# Fitting an antibody to translation initiation factor IF-2

IF-2 is a bacterial protein that helps bring the initiator tRNA to the ribosome. The site in question was a patch of strands and loops, rich in arginine and lysine, and the binder was an antibody Fv. Every structure and outcome described here was computed, with no input from binding measurements.

Target sequence: GSHMLDHLLEMILLVSEMEELKANPNRRAVGTVIEAKLDKGRGPVATLLVQAGTLKVGDPIVVGTTYGRVRAMVNDSGRRVKEAGPSMPVEITGLHDVPQAGDRFMVFEDEKKARQIGEARAQRQ

Starting Fv: VH: QVQLQQSGAELSKPGASVKMSCKASGYTITANVMHWIKQRPGQGLEWIGYIFPGKGKTEYNQNFKDKATLTADKSSSTAYMELSSLTSEDSAVYYCAREDIFIDYWGQGTTLTVSS VL: DIQLTQSPSSLAVSAGDNVTMSCKSSQSLQLSDGKRYLLAWYQQKPGQSPKLLIYWASTRDSGVPDRFTGSGSGTDFTLTISRVQVEDLAIYYCHQDLTTATFGGGTKLEIK

Backbone model:
Amino acid sequence: GSHMLDHLLEMILLVSEMEELKANPNRRAVGTVIEAKLDKGRGPVATLLVQAGTLKVGDPIVVGTTYGRVRAMVNDSGRRVKEAGPSMPVEITGLHDVPQAGDRFMVFEDEKKARQIGEARAQRQ
Amino acid sequence: QVQLQQSGAELSKPGASVKMSCKASGYTITANVMHWIKQRPGQGLEWIGYIFPGKGKTEYNQNFKDKATLTADKSSSTAYMELSSLTSEDSAVYYCAREDIFIDYWGQGTTLTVSS
Amino acid sequence: DIQLTQSPSSLAVSAGDNVTMSCKSSQSLQLSDGKRYLLAWYQQKPGQSPKLLIYWASTRDSGVPDRFTGSGSGTDFTLTISRVQVEDLAIYYCHQDLTTATFGGGTKLEIK
Repeated sequence: GSHMLDHLLEMILLVSEMEELKANPNRRAVGTVIEAKLDKGRGPVATLLVQAGTLKVGDPIVVGTTYGRVRAMVNDSGRRVKEAGPSMPVEITGLHDVPQAGDRFMVFEDEKKARQIGEARAQRQ
Repeated sequence: QVQLQQSGAELSKPGASVKMSCKASGYTITANVMHWIKQRPGQGLEWIGYIFPGKGKTEYNQNFKDKATLTADKSSSTAYMELSSLTSEDSAVYYCAREDIFIDYWGQGTTLTVSS
Repeated sequence: DIQLTQSPSSLAVSAGDNVTMSCKSSQSLQLSDGKRYLLAWYQQKPGQSPKLLIYWASTRDSGVPDRFTGSGSGTDFTLTISRVQVEDLAIYYCHQDLTTATFGGGTKLEIK
């Protein structure tokens, strides 16, 4: 059915993005959600642990079944940062929905691809 | 529509303090960093500092650490800057400006004149 | 701190001319992806507050005419205005926020 085609398309897009990450010496960030919440003032926020690559402001991102663009990042001392590597958790804004702790995140070069993957995952729920 | 409405012109004497405001509409003030910027007559733009109301954090240009104090009131969606120990060098237009990755919206400016 | 040096400090041209102005950074403004630059250009018309013109060094903000072009990489950036119009009379500032936010000194564009 259509859910099988959506899943296949998601896997093809994910594999294609992973191959581009391997070919690019400046690795796009991947990692895990430590915690997330709906902040009354800021909307969906997530604390991410970067496990490989460097997360940057402006990055298109898929997090669990949601997606967005990294609008702001703050480190654990509350200081605004523009990049984050695998060393400390960062809290980000810019997601369309609240992900769950333990969800994986992956940066994409193209916001359209991130939206397609996030929407496909949300639709399967 | 995002708008930043700043308080009206101020006329102050040397040694006094002044507190000016920047009211945000069209977005939630706690979602973004707010910068404050000084422009003396005929001069360029000088960064004072920022406040991130959602985290309660401030950062200041070293030249303004003992001059400016940035605060915000989440319930009224208003950011404030207080300038202390005024001198003629503080006579300038002061802007608040929202950051969404880049500064994308500016207030209209508040003119401060410090005269003896 | 990252210093931004703009040149020339002022220039005067006739309507219809093309102009180019420079912004040089004391340090690279490139993000670790090797592709994006945290550099923006602002336009300040007489009596007005600044307005975002270009971000990511080369992306025009919404509503900005395509005669405005941002370019450059690393430490060297340019703003080019094709077929300058009378309403382009302004001071143009570059801005970076990779570390502590700083502005260039500005380039004043006058129309003869």

Residues are numbered sequentially along each chain, and antibody positions are labelled VH or VL. Each design was made from, and compared with, the baseline: the best design so far, initially the starting Fv.

## CDR-L1 and its VH partners

The first design combined VH Thr30Ser, VL Leu31His and VL Trp56Ile, and scored far below the baseline. VH Thr30 had hydrogen-bonded to the backbone of target Gly41, VL Leu31 had rested against target Lys56 and Glu83, and VL Trp56 had grazed target Val57 and Gly58. The variant could not be placed reliably on the target, so its new contacts were unknown, and no single substitution could be blamed.

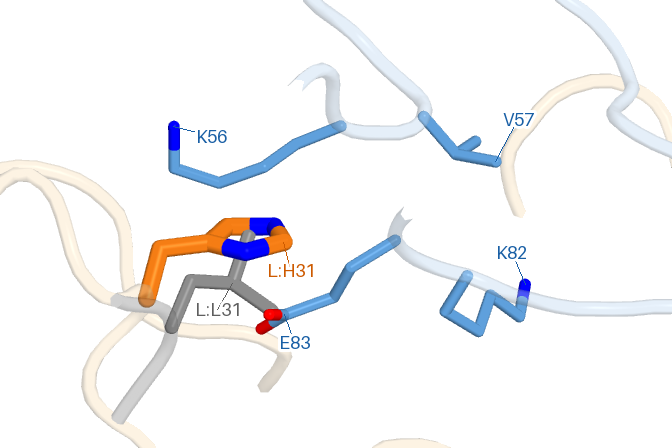
VL Leu31His beside target Lys56, Val57, Lys82 and Glu83, with the old side chain in gray, the new one in orange and target residues in blue. The close-ups each come from a single predicted structure, whose polar contacts are dashed; the text counts only contacts that most of the models share.

VH Glu59Gln with VL Leu31Phe was predicted to be very harmful. VH Glu59 had formed a salt bridge with target Arg79, which neutral glutamine cannot do, and phenylalanine needs more room than the leucine beside target Lys56 and Glu83. Either change might explain why no convincing complex emerged.

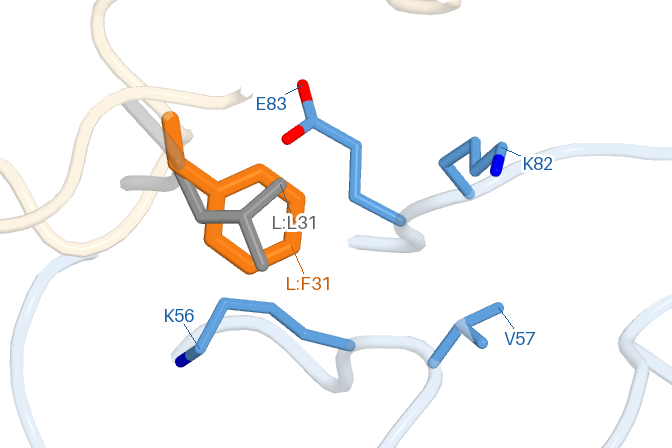
VL Leu31Phe with target Lys56, Val57, Lys82 and Glu83.

## Around the target's Gly41 and Lys56

Pairing VH Ala31Glu with VH Gly54Thr was expected to reduce affinity sharply. Both original residues had lightly touched target Arg42, and the alanine had also brushed target Gly41. A glutamate near an arginine looks attractive, but the model found no dependable binding arrangement. One or both larger side chains may have been a poor fit, though such faint contacts explained little.

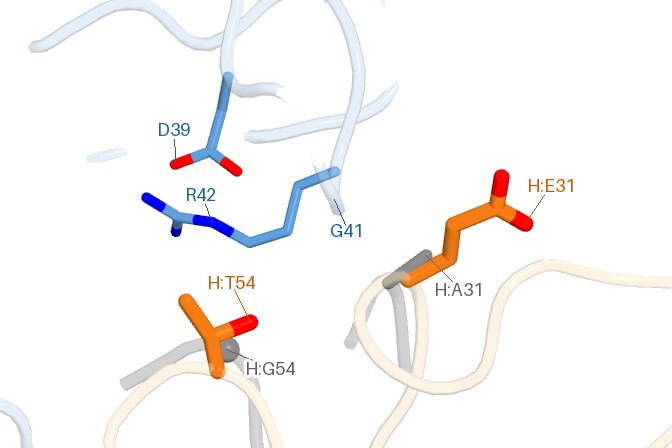
VH Ala31Glu and Gly54Thr, laid onto the earlier design's pose, near target Asp39, Gly41 and Arg42.

Next came VH Thr28Leu and VL Arg36Leu, together predicted to impair binding severely. VH Thr28 had sat against target Gly41. VL Arg36, despite lying near the positive target Lys56, had made a salt bridge with target Asp59 and a hydrogen bond to the backbone of target Gly58. The variant's placement was uncertain, but leucine's side chain can make neither bond, a loss that plausibly outweighed any relief from repulsion.

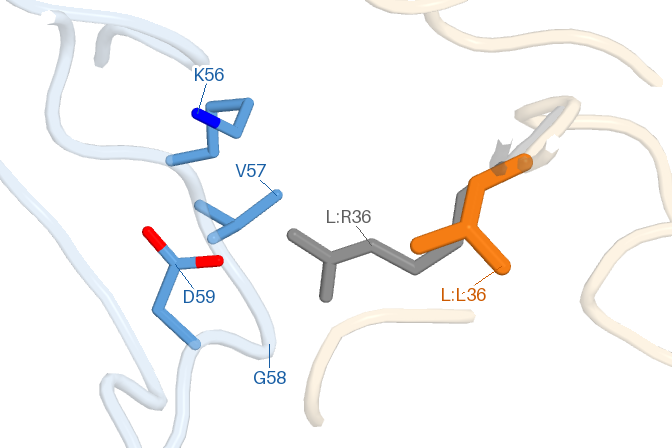
VL Arg36Leu, overlaid on the earlier pose, with target Lys56, Val57, Gly58 and Asp59.

The design carrying VH Thr28Ser and VH Val33Ala scored above the baseline. Serine kept threonine's contact with target Gly41 and added a hydrogen bond to its backbone, a natural partner for a small hydroxyl group because glycine has no side chain in the way. Alanine, like valine before it, only skimmed target Arg80, while VH Phe52 lost contact with target Arg42. The new bond may have driven the gain, but neither substitution was tested alone. Both were carried forward.

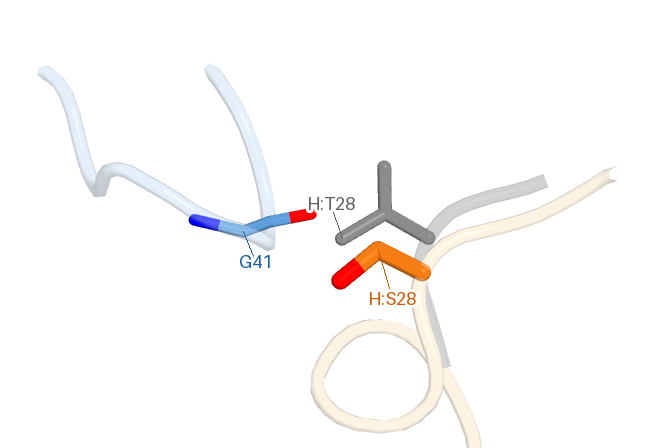
VH Thr28Ser next to target Gly41.

## The VL loops at target Glu83

VH Asn32Tyr plus VL Leu98Tyr was predicted to be strongly harmful. The asparagine had made no consistent contact with the target, and the leucine had only just reached target Lys82. With no trustworthy model of the new complex, the contacts left this result unexplained.

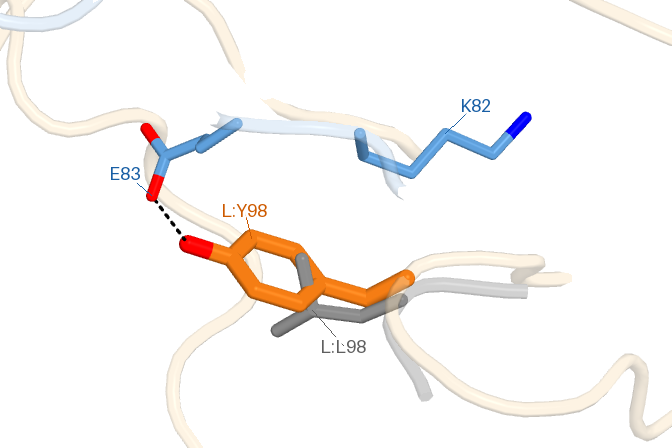
VL Leu98Tyr near target Lys82 and Glu83.

VH Lys57Phe, VL Ser32Thr and VL Gly34Ser were together expected to enhance affinity. Phenylalanine lay against target Gly78 and Arg79 as lysine had, but without putting a positive charge beside the arginine. VL Thr32 kept serine's hydrogen bonds to target Glu83, adding contact with target Thr54 and a backbone hydrogen bond to target Lys56. VL Ser34 also met that lysine, where glycine had made no lasting contact.

Nearby, VL Asp33 shifted from target Lys56 to target Arg27, and VL Lys35 lost its salt bridge with target Glu109. A closer CDR-L1 fit, less repulsion or both could account for the gain. All three substitutions entered the baseline.

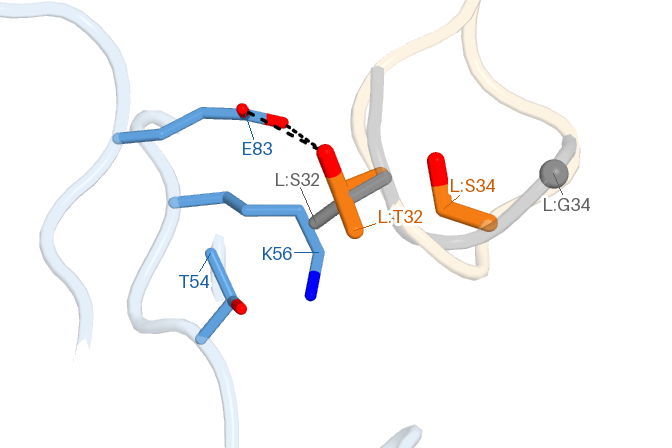
VL Ser32Thr and Gly34Ser with target Thr54, Lys56 and Glu83.

## CDR-H2, CDR-H3 and the target's arginines

With VH Tyr50Ile and VH Asp100Asn, the next design scored below the baseline. Isoleucine still touched target Arg80 but lacked tyrosine's hydrogen bond to its backbone. Asparagine reduced the salt bridge with target Arg71 to a glancing contact. The bridge between VH Glu59 and target Arg79 also disappeared, and VH Thr30 took over from VH Ser28 in lying against target Gly41. The lost polar interactions were the likeliest cause of the drop.

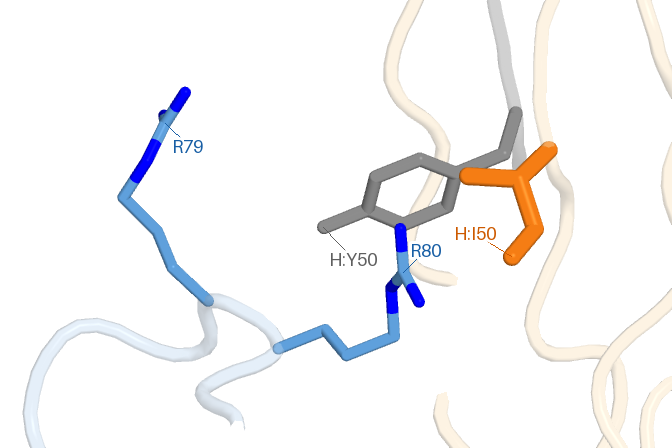
VH Tyr50Ile beside target Arg79 and Arg80.

The combination of VH Phe52Gln, VH Glu59Leu and VH Ile101Leu was predicted to impair binding greatly. VH Phe52 had covered target Val74, and VH Glu59 had paired with target Arg79. VH Ile101 had nestled against target Val57 and Arg71, with a backbone hydrogen bond to target Lys82. No clear binding mode remained, perhaps because a hydrophobic contact, a charge pair and a side chain's shape had all changed at once.

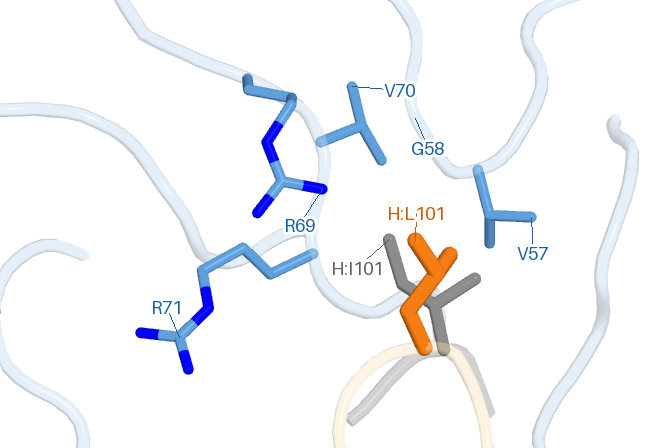
VH Ile101Leu, superimposed on the earlier pose, among target Val57, Gly58, Arg69, Val70 and Arg71.

A large reduction in affinity was expected from VH Glu99Tyr with VL Thr32Ser. The glutamate had formed salt bridges with target Arg80 and Lys82, while the threonine had engaged target Thr54, Lys56 and Glu83. The variant's contacts could not be established. Since serine at VL position 32 had supported a defined interface in earlier baselines, the stronger suspect was the exchange of an acid for a bulky, neutral ring.

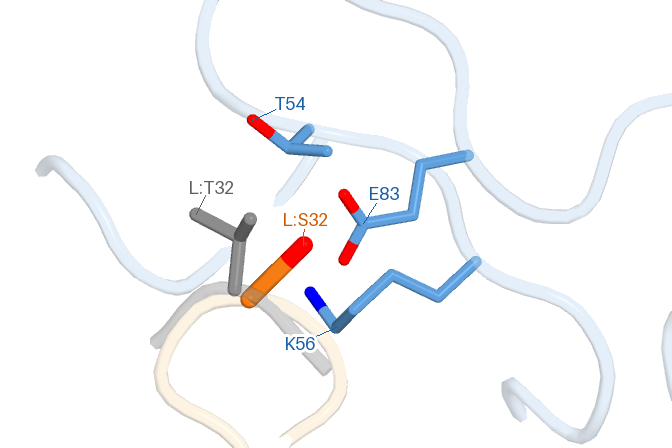
VL Thr32Ser, placed on the earlier pose, with target Thr54, Lys56 and Glu83.

On its own, VH Gly54Ala was predicted to improve binding, and it joined the baseline. Glycine had no persistent target contact at this stage, whereas alanine settled against target Arg42. Its neighbour VH Lys55 moved from target Val74 to target Gly78, and VL Asp33 let go of target Arg27. The added methyl group probably filled a small gap. Threonine had appeared here in a much poorer design, so either it fitted less well or the accompanying VH Ala31Glu had done the damage.

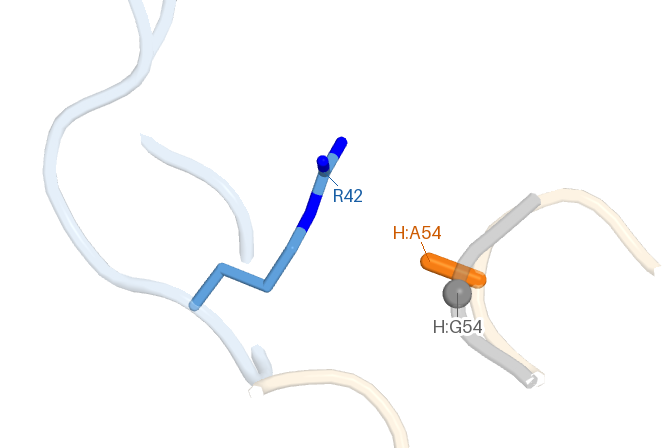
VH Gly54Ala next to target Arg42.

## CDR-L3 and CDR-L1 around target Lys82

VL Leu98Tyr, this time alone, was predicted to be harmless, scoring about level with the baseline. Where leucine had grazed target Lys82, tyrosine hydrogen-bonded to target Glu83. The bond brought no net benefit, possibly because it merely replaced bonds to water, and leucine stayed. This pointed to VH Asn32Tyr as the trouble in the earlier pairing, although the baseline had changed since then.

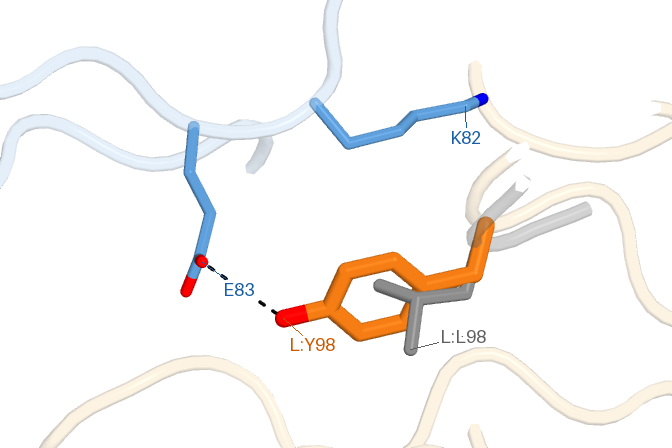
VL Leu98Tyr shown with target Lys82 and Glu83.

VL Leu31Ser together with VL Asp97Asn scored far below the baseline. The leucine had leaned on target Lys56 and Glu83, and the aspartate had made salt bridges with target Arg80 and Lys82. Serine offers little nonpolar surface and asparagine no charge, so either loss could have left the Fv without a well-defined position on the target.

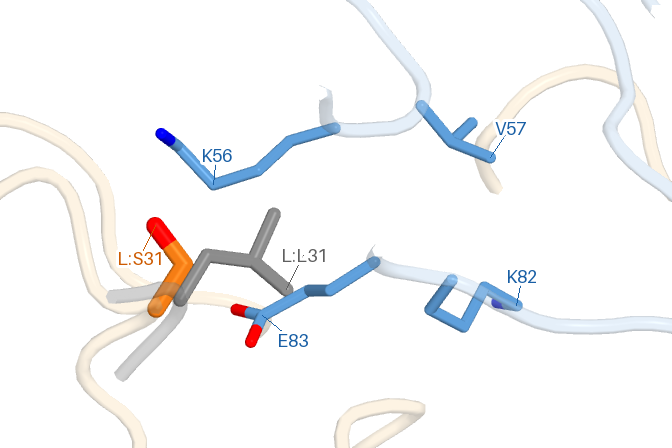
VL Leu31Ser facing target Lys56, Val57, Lys82 and Glu83.

A design with VH Ala31Gly, VL Tyr37Asn and VL Leu38Val was predicted to be highly harmful. VH Ala31 had been in contact with target Arg42, and VL Leu38 with target Lys82. VL Tyr37 had no stable target contact, though it may have supported its loop. Shortening all three might have opened gaps or loosened the loops, but the modelled complex was too uncertain to tell.

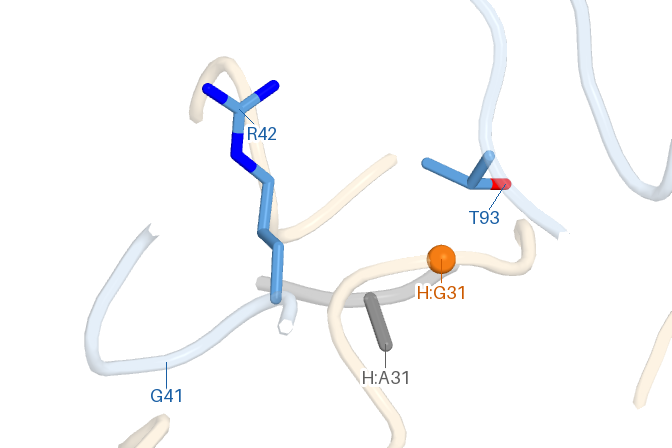
VH Ala31Gly near target Gly41, Arg42 and Thr93.

## The whole interface

The best design was the baseline completed by VH Gly54Ala, which also carried VH Thr28Ser, Val33Ala and Lys57Phe, and VL Ser32Thr and Gly34Ser. It scored far above the starting Fv, and its interface was predicted with confidence.

Final Fv: VH: QVQLQQSGAELSKPGASVKMSCKASGYSITANAMHWIKQRPGQGLEWIGYIFPAKGFTEYNQNFKDKATLTADKSSSTAYMELSSLTSEDSAVYYCAREDIFIDYWGQGTTLTVSS VL: DIQLTQSPSSLAVSAGDNVTMSCKSSQSLQLTDSKRYLLAWYQQKPGQSPKLLIYWASTRDSGVPDRFTGSGSGTDFTLTISRVQVEDLAIYYCHQDLTTATFGGGTKLEIK

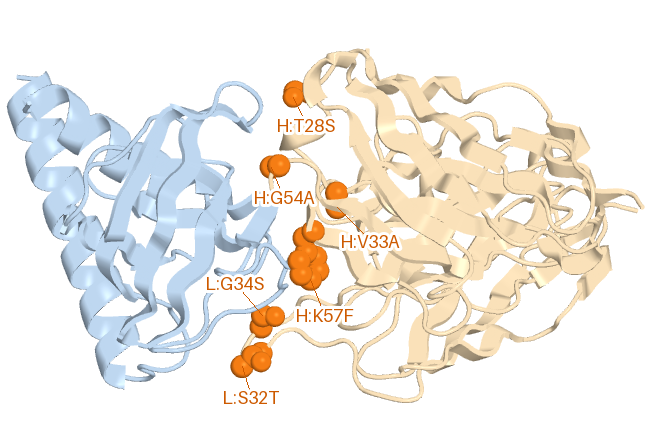
The final complex, with the target in pale blue, the Fv in pale orange and side chains that differ from the start as orange spheres.

The predictions favored acidic side chains facing the target's basic ones: VH Glu99 and VL Asp97 at target Arg80 and Lys82, VH Glu59 at target Arg79, and VH Asp100 at target Arg71. VL Arg36 and VH Lys55 supplied the reverse pairings, with target Asp59 and Glu91 respectively. Around these charges, the favored designs kept hydrophobic contacts from VH Phe52, VH Ile101, VL Leu31 and VL Leu38, along with the hydrogen-bonding ring of VH Tyr50.

Predicted gains came mostly with modest changes: alanine at VH 54, small hydroxyl-bearing residues at VH 28, VL 32 and VL 34, and an uncharged aromatic at VH 57. Only the alanine was shown to be helpful on its own in the models.

The predictions argued against neutralizing the paired charges, replacing VL Leu31, or adding bulk to CDR-H1 near target Gly41 and Arg42, although each warning rested on designs with several substitutions. Overall, they favored a binder that kept its central salt bridges and refined the fit around them.